Researcher: The target is an SCP2 sterol-binding domain-containing protein from a Nitrososphaeria archaeon.

Target sequence: MSSPYEALRELVGRISSDQKLLAELTKKERRFQFRPTDGAPFYLHISPGSIAVHEGETNNPTATVIAASSDLIDVFRGQADPFKLFFSGKLRVQGNLLEAQELARILGSARG

Starting minibinder sequence: SMTAEEREAQAKADAKVLMKNFRKYVETIKQQFAADPELKRKTKEPFKKNSVEPVENILKDYPPGEAEKTLAEAKAELEKLD

Backbone model:
Amino acid sequence: MSSPYEALRELVGRISSDQKLLAELTKKERRFQFRPTDGAPFYLHISPGSIAVHEGETNNPTATVIAASSDLIDVFRGQADPFKLFFSGKLRVQGNLLEAQELARILGSARG
Amino acid sequence: SMTAEEREAQAKADAKVLMKNFRKYVETIKQQFAADPELKRKTKEPFKKNSVEPVENILKDYPPGEAEKTLAEAKAELEKLD
Repeated sequence: MSSPYEALRELVGRISSDQKLLAELTKKERRFQFRPTDGAPFYLHISPGSIAVHEGETNNPTATVIAASSDLIDVFRGQADPFKLFFSGKLRVQGNLLEAQELARILGSARG
Repeated sequence: SMTAEEREAQAKADAKVLMKNFRKYVETIKQQFAADPELKRKTKEPFKKNSVEPVENILKDYPPGEAEKTLAEAKAELEKLD
């Protein structure tokens, strides 16, 4: 049984093993808050040279992503297109949309 | 078992939702660019390119006529960032 928190940790583990993706993603400090509509919050903390996933909430996130846990799991596992969810209204983003778009692109590259 | 007419009607409904949310997205970015001209100068063209590809991918499952029409609408919306 998986949570979106665990699914993101799995994805981050793959990114951390890929020097090119890790370098691209960790050029600057960013924090992305995830708020499942039906589960506990967690966030992605990107630092120069490192990336980590934490339970709970962070202050002043770059962007906040709100969606059902099942949708987040599917996105993190490459089973759903985050842009399709966003433009259909099932996934909402608050804050810096430019940075959220870039995150979605980089995470999508980690799948392929 | 879904008829061509039913598929076309569904695609038109789906396209309306897509474009409603896409327009909101572009308007939000337009406001960010208005507040920060240097951000606009640096990121407008990459943003426009990065917004077209996701829409193209979504529209692959649409009937060709509706896909072409909707893609043209999305591209026209992005030109409002100029």

Modeller: Every structure here, and every judgement of whether a mutation strengthens, weakens or preserves binding, is computed rather than measured.

Researcher: What happens with Glu8Leu/Pro54Ile/Glu66Val in the binder?

Modeller: Predicted binding is improved. Positions 8 and 66, in the binder's first and third helices, make no lasting contact with the target before or after. In the second helix, Pro54 rests against the target's Phe83, and isoleucine keeps that contact while also reaching the target's Gln101. The binder's Ser51 loses its hydrogen bond to that glutamine. Isoleucine offers more nonpolar surface and fits within a helix more easily than proline, which may explain the gain, but the mutations arrive together and none can be credited alone. All three are carried forward.

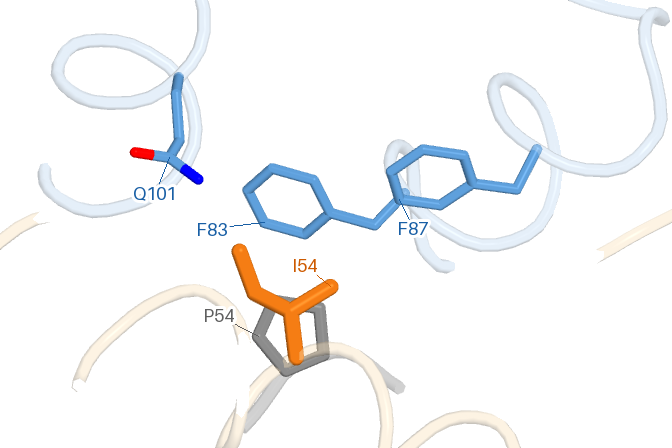
Pro54Ile is shown with the target's Phe83, Phe87 and Gln101, with the old side chain in gray, the new one in orange and target residues in blue. In every panel, a dashed line is a polar contact in that particular model; the discussion ignores those that don't recur across predictions.

Researcher: How does Phe22Ile compare with that design?

Modeller: Predicted affinity falls sharply, so Phe22 stays. This residue in the first helix lies against the target's Phe87, and isoleucine still touches the same ring, so the contacts alone do not explain the drop. Possibly a broad aromatic face covers Phe87, or supports the binder's own core, better than a smaller branched side chain.

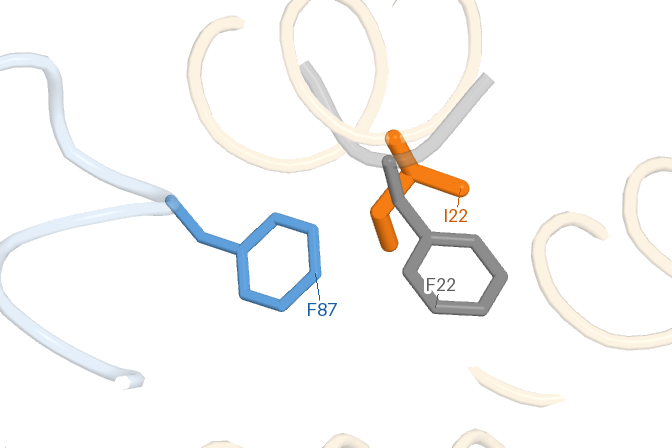
Phe22Ile is shown beside the target's Phe87.

Researcher: What about Ile29Met, further along that helix?

Modeller: It is predicted to be harmful and is not kept. Ile29 sits against the target's Leu97 and Leu98, whereas methionine reaches only Leu98. The binder's Tyr25 also loses Leu97, and its Phe47 and Ile54 lose the target's Gln101, although Ile54 picks up Phe87. A compact, branched side chain seems to hold this region together better than a long, flexible one.

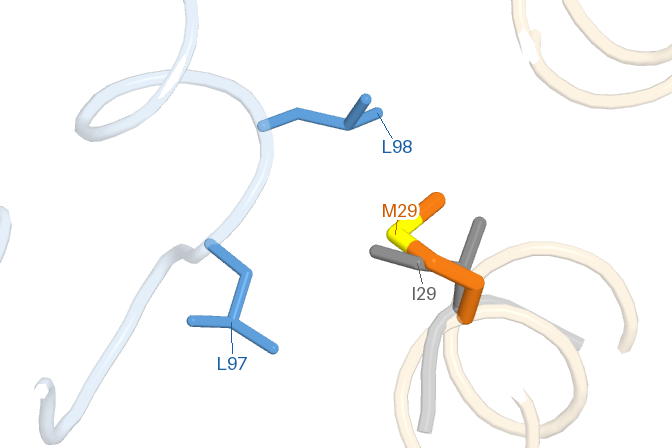
Ile29Met is shown with the target's Leu97 and Leu98.

Researcher: And Phe47Arg, in the second helix?

Modeller: Predicted binding is greatly reduced, and the mutation is dropped. Phe47 packs against the target's Leu98 and Gln101. Arginine forms a hydrogen bond to Gln101 but gives up the packing. The binder's Leu39 also leaves Leu98, its Ile54 leaves Gln101 and its Ile58 leaves the target's Phe83. New contacts from the binder's Gln32 to Leu98 and from Ile54 to the target's Phe87 do not compensate. The likely problem is a charged group where nonpolar surfaces would otherwise meet.

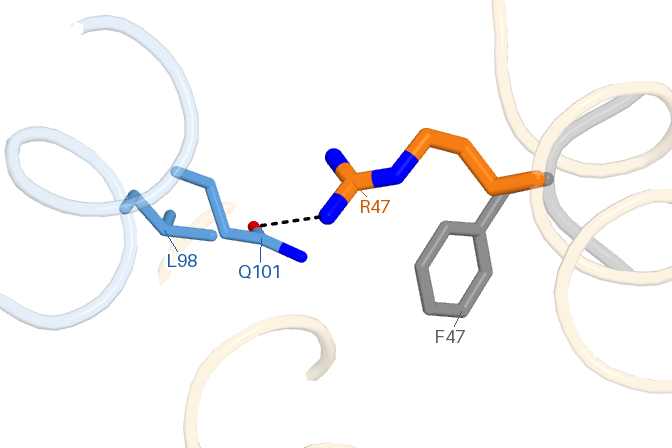
Phe47Arg is shown near the target's Leu98 and Gln101, with the old binder overlaid on the new pose.

Researcher: What does Tyr25Leu do?

Modeller: It is predicted to be very harmful, so the tyrosine remains. From the first helix, Tyr25 lies against the target's Phe86, Phe87 and Leu97 and hydrogen bonds to its Gln101. Leucine touches the same hydrophobic residues but cannot make the hydrogen bond. It removes both the ring and the hydroxyl, so this candidate alone cannot tell us which matters.

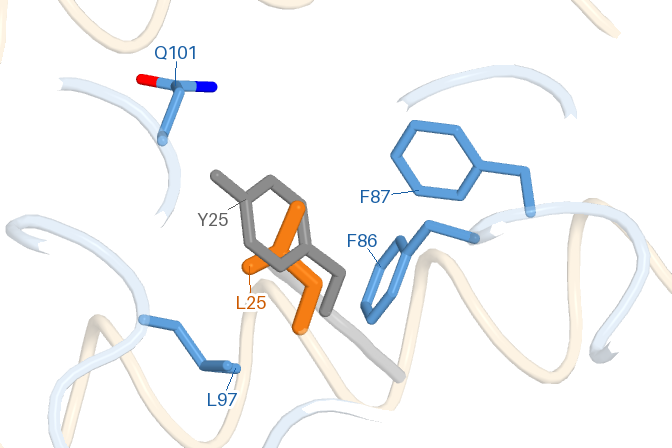
Tyr25Leu is shown among the target's Phe86, Phe87, Leu97 and Gln101.

Researcher: How does Leu18Ile/Phe47Met/Ile58Val fare?

Modeller: Predicted affinity falls, and none of these is retained. In the first helix, Leu18 only grazes the target's Phe87, while isoleucine settles against it. In the second, Met47 loses the target's Gln101 and scarcely reaches Leu98, both of which the phenylalanine contacts. Val58 keeps the isoleucine's contacts with the target's Phe83 and Lys84, using a smaller side chain. Looser packing at position 47 is a plausible cause, but the three effects cannot be separated.

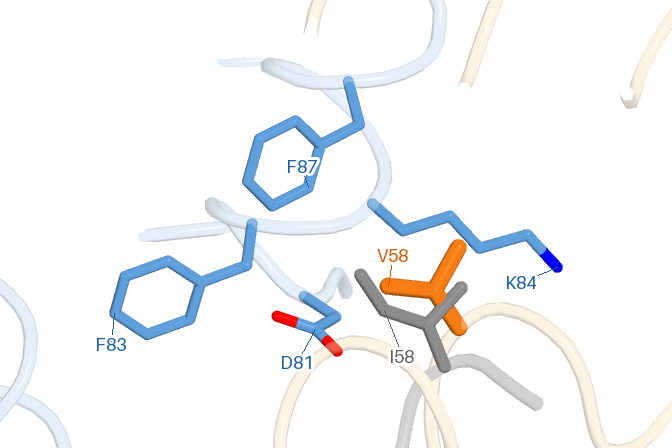
Ile58Val is shown with the target's Asp81, Phe83, Lys84 and Phe87.

Researcher: What is the effect of Tyr25Phe?

Modeller: Predicted binding is essentially unchanged, and the best design so far keeps its tyrosine. Phenylalanine preserves the packing with the target's Phe86, Phe87 and Leu97 and loses the hydrogen bond to Gln101. Leucine loses that same bond and does far worse, which suggests that the large, flat ring is what counts and the hydroxyl is dispensable.

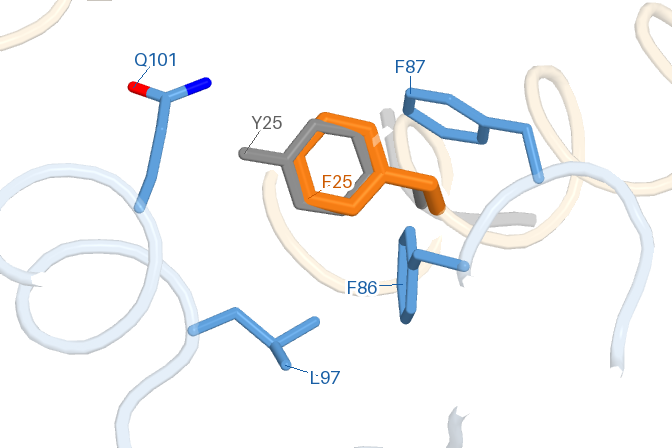
Tyr25Phe is shown among the target's Phe86, Phe87, Leu97 and Gln101.

Researcher: What happens with Thr28Trp?

Modeller: Predicted binding is sharply reduced, so Thr28 stays. This small residue in the first helix rests on the target's Leu97. With tryptophan, the binder cannot be placed on the target with confidence, so its contacts cannot be described reliably. There may simply be too little room for so large a side chain.

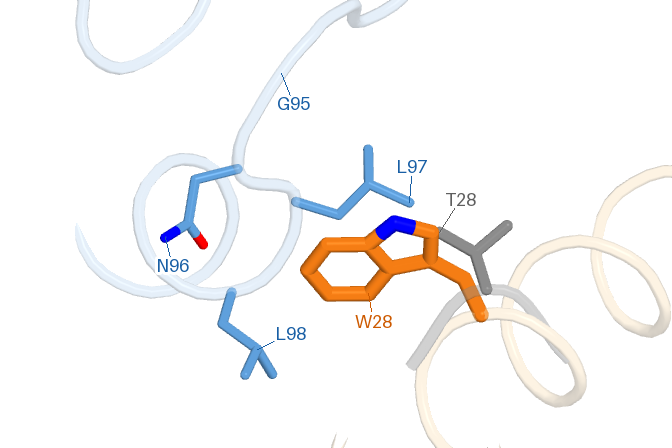
Thr28Trp is shown near the target's Gly95, Asn96, Leu97 and Leu98.

Researcher: And Gln32Asp?

Modeller: That mutation is predicted to be harmful and is set aside. Gln32, in the first helix, brushes the target's Asn96, Leu97 and Leu98, while aspartate makes no sustained contact. It is probably too short to reach them, and its charge is a poor match for the leucines. Even a light contact may be worth preserving.

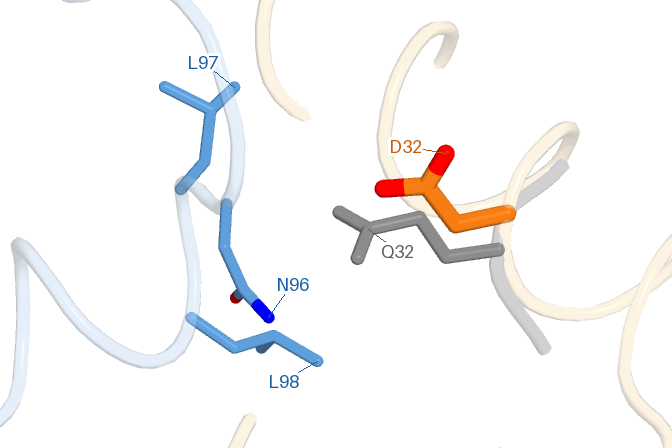
Gln32Asp is shown with the target's Asn96, Leu97 and Leu98.

Researcher: What comes of Asn50Glu?

Modeller: Predicted affinity rises, and this candidate becomes the best design so far. Asn50, in the second helix, only just reaches the target's Gln101 and Arg105. The longer glutamate hydrogen bonds to Gln101 and forms a salt bridge with Arg105. The binder's Gln32 also gains hydrogen bonds to the target's Asn96 and the backbone of Leu97. Extra reach and a negative charge appear to suit this polar, positively charged part of the target.

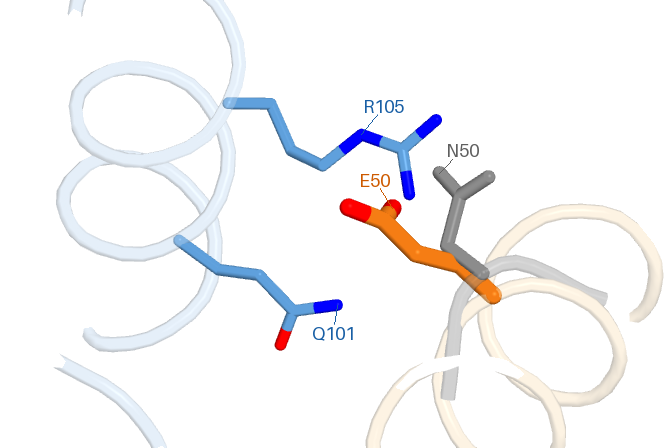
Asn50Glu is shown with the target's Gln101 and Arg105.

Researcher: With Glu50 in place, what does Phe47Leu do?

Modeller: It is predicted to be helpful and is carried forward. Leucine keeps the phenylalanine's contact with the target's Leu98 but lets go of Gln101, and the binder's Tyr25 now packs against that glutamine. I infer that position 47 needs a good nonpolar fit to Leu98 rather than a ring, and that the smaller side chain may let its neighbours settle more closely.

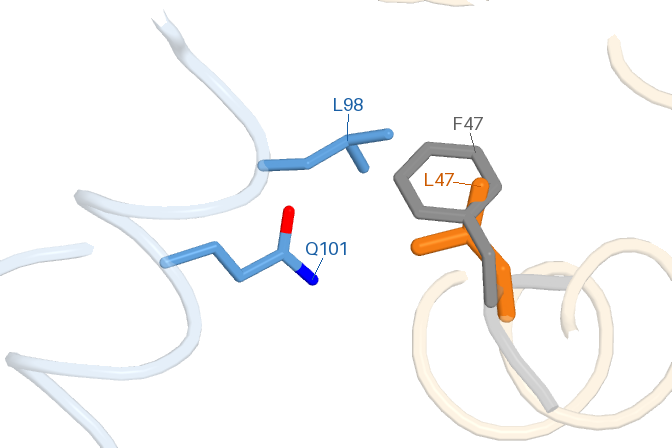
Phe47Leu is shown with the target's Leu98 and Gln101.

Researcher: How about Glu5Ala/Glu56Lys/Ala76Gln?

Modeller: The combination is predicted to be harmless, but it offers no clear gain and is not adopted. These positions lie in the first, second and third helices respectively, and none engages the target steadily with either side chain. That probably explains why the set is tolerated even though it includes a charge reversal.

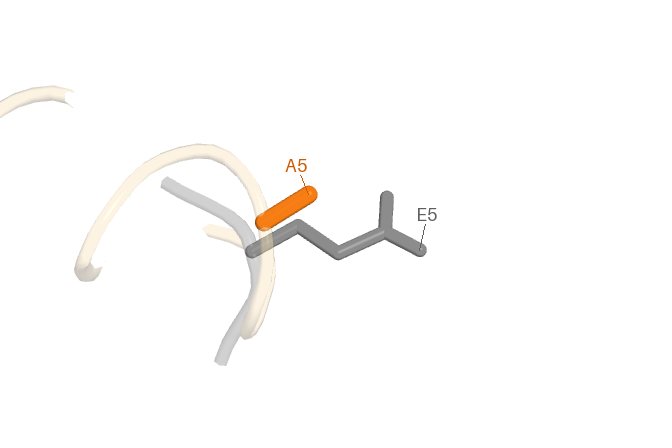
Glu5Ala is shown, with no target residue close enough to be drawn.

Researcher: What does Leu47Tyr give?

Modeller: Predicted affinity falls steeply, so Leu47 stays. Tyrosine still lies against the target's Leu98, and the binder's Ile29 even regains the target's Leu97, so the contacts do not account for the loss. Phenylalanine is only one hydroxyl smaller and is much better tolerated. Perhaps that hydroxyl crowds the site or is buried without a partner.

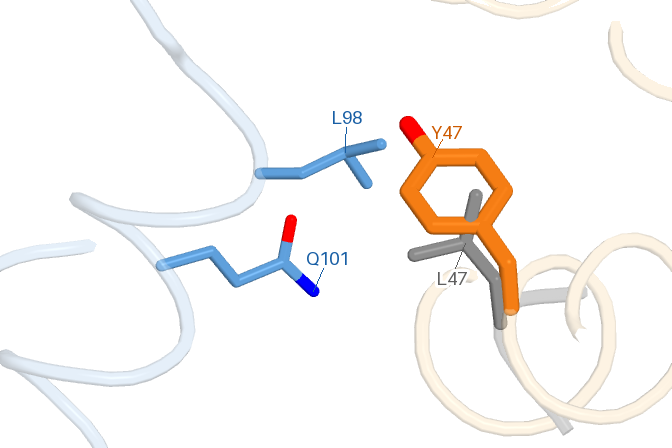
Leu47Tyr is shown with the target's Leu98 and Gln101.

Researcher: And Val17Ile/Leu39Arg/Leu47Ser?

Modeller: Predicted binding is greatly reduced, and all three are discarded. In the first helix, Ile17 touches the target's Ser88 just as valine does. In the second, Leu39 and Leu47 both pack against the target's Leu98, and neither arginine nor serine holds any contact. The binder's Gln32 also loses its hydrogen bonds to the target's Asn96 and Leu97, and its Glu50 loses the bond to Gln101. Stripping the nonpolar cover from Leu98 is the likeliest cause, though no single mutation can be blamed.

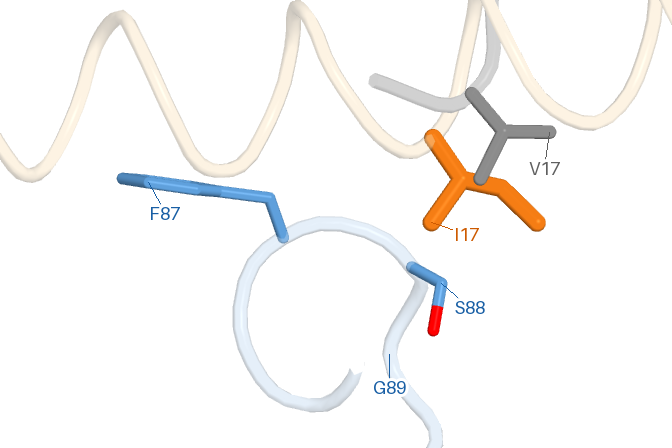
Val17Ile is shown with the target's Phe87, Ser88 and Gly89.

Researcher: What happens with Asn57Ser?

Modeller: It is predicted to be very harmful, and the asparagine is retained. From the second helix, Asn57 hydrogen bonds to Asp81 in a loop of the target. The shorter serine has no stable contact, and the binder's Leu47 also comes away from the target's Leu98. This suggests that the bond helps position the whole helix.

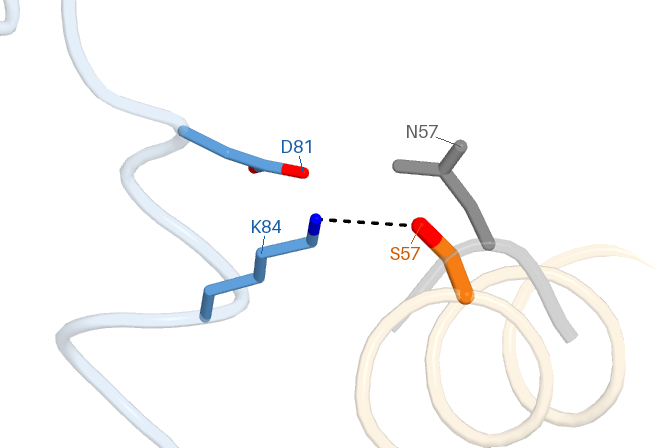
Asn57Ser is shown near the target's Asp81 and Lys84.

Researcher: What about Lys16Ala?

Modeller: Predicted binding is about the same, and the mutation is not taken up. Neither lysine nor alanine at this position in the first helix stays in contact with the target, so the interface presumably has little to lose or gain.

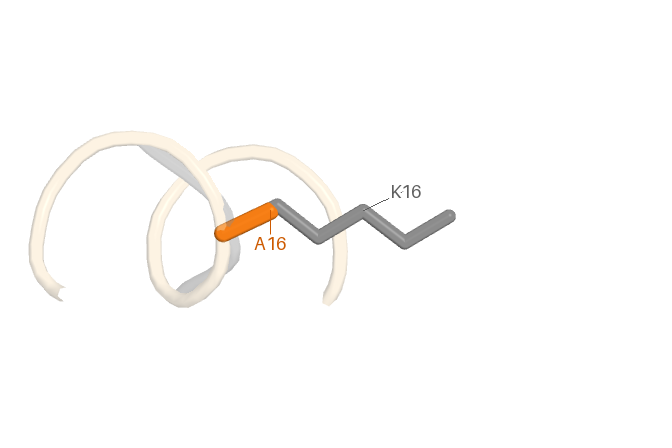
Lys16Ala is shown, with no target residue near enough to appear.

Researcher: Which design is best overall?

Modeller: It is the one carrying Glu8Leu/Phe47Leu/Asn50Glu/Pro54Ile/Glu66Val. Its predicted binding is greatly improved over the start, and its interface is modelled with confidence.

Final sequence: SMTAEERLAQAKADAKVLMKNFRKYVETIKQQFAADPELKRKTKEPLKKESVEIVENILKDYPPGVAEKTLAEAKAELEKLD

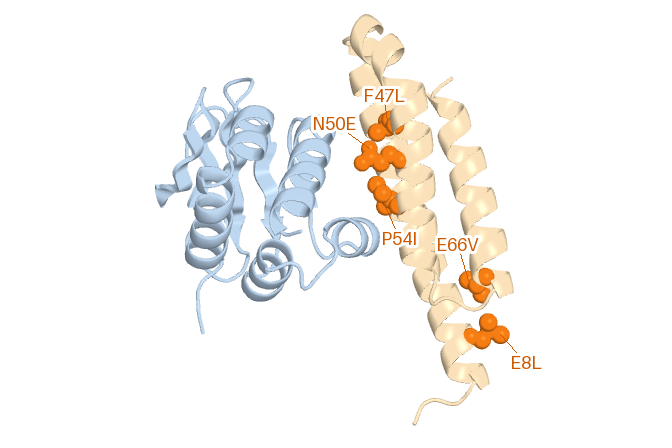
The whole final complex is shown with the target in pale blue, the binder in pale orange and the side chains that differ from the start as orange spheres.

Researcher: So what does this target want from a binder?

Modeller: The predictions favor close nonpolar packing from the binder's first two helices. Aromatic rings suit binder positions 22 and 25, with Phe22 against the target's Phe87, and tyrosine or phenylalanine at 25 against Phe86, Phe87 and Leu97. The binder's Ile29, Leu39 and Leu47 gather around the target's Leu98, and the small Thr28 rests on Leu97. Its Ile54 and Ile58 cover the target's Phe83 and Phe87.

They also favor polar side chains long enough to reach their partners: the binder's Gln32 to the target's Asn96 and Leu97 backbone, Glu50 to Gln101, and Asn57 to Asp81. Glu50 may also pair with the target's Arg105, although that salt bridge does not persist in the final model. The binder's Asn21 bonds to the backbone of the target's Phe87 but remains untested.

The predictions argue against replacing the rings at 22 and 25 with smaller aliphatic side chains, putting tryptophan at 28 or methionine at 29, shortening the polar residues at 32 and 57, and placing a charge or hydroxyl at 47. Positions 5, 16, 56 and 76, which make no steady contact with the target, appear to leave room for variation.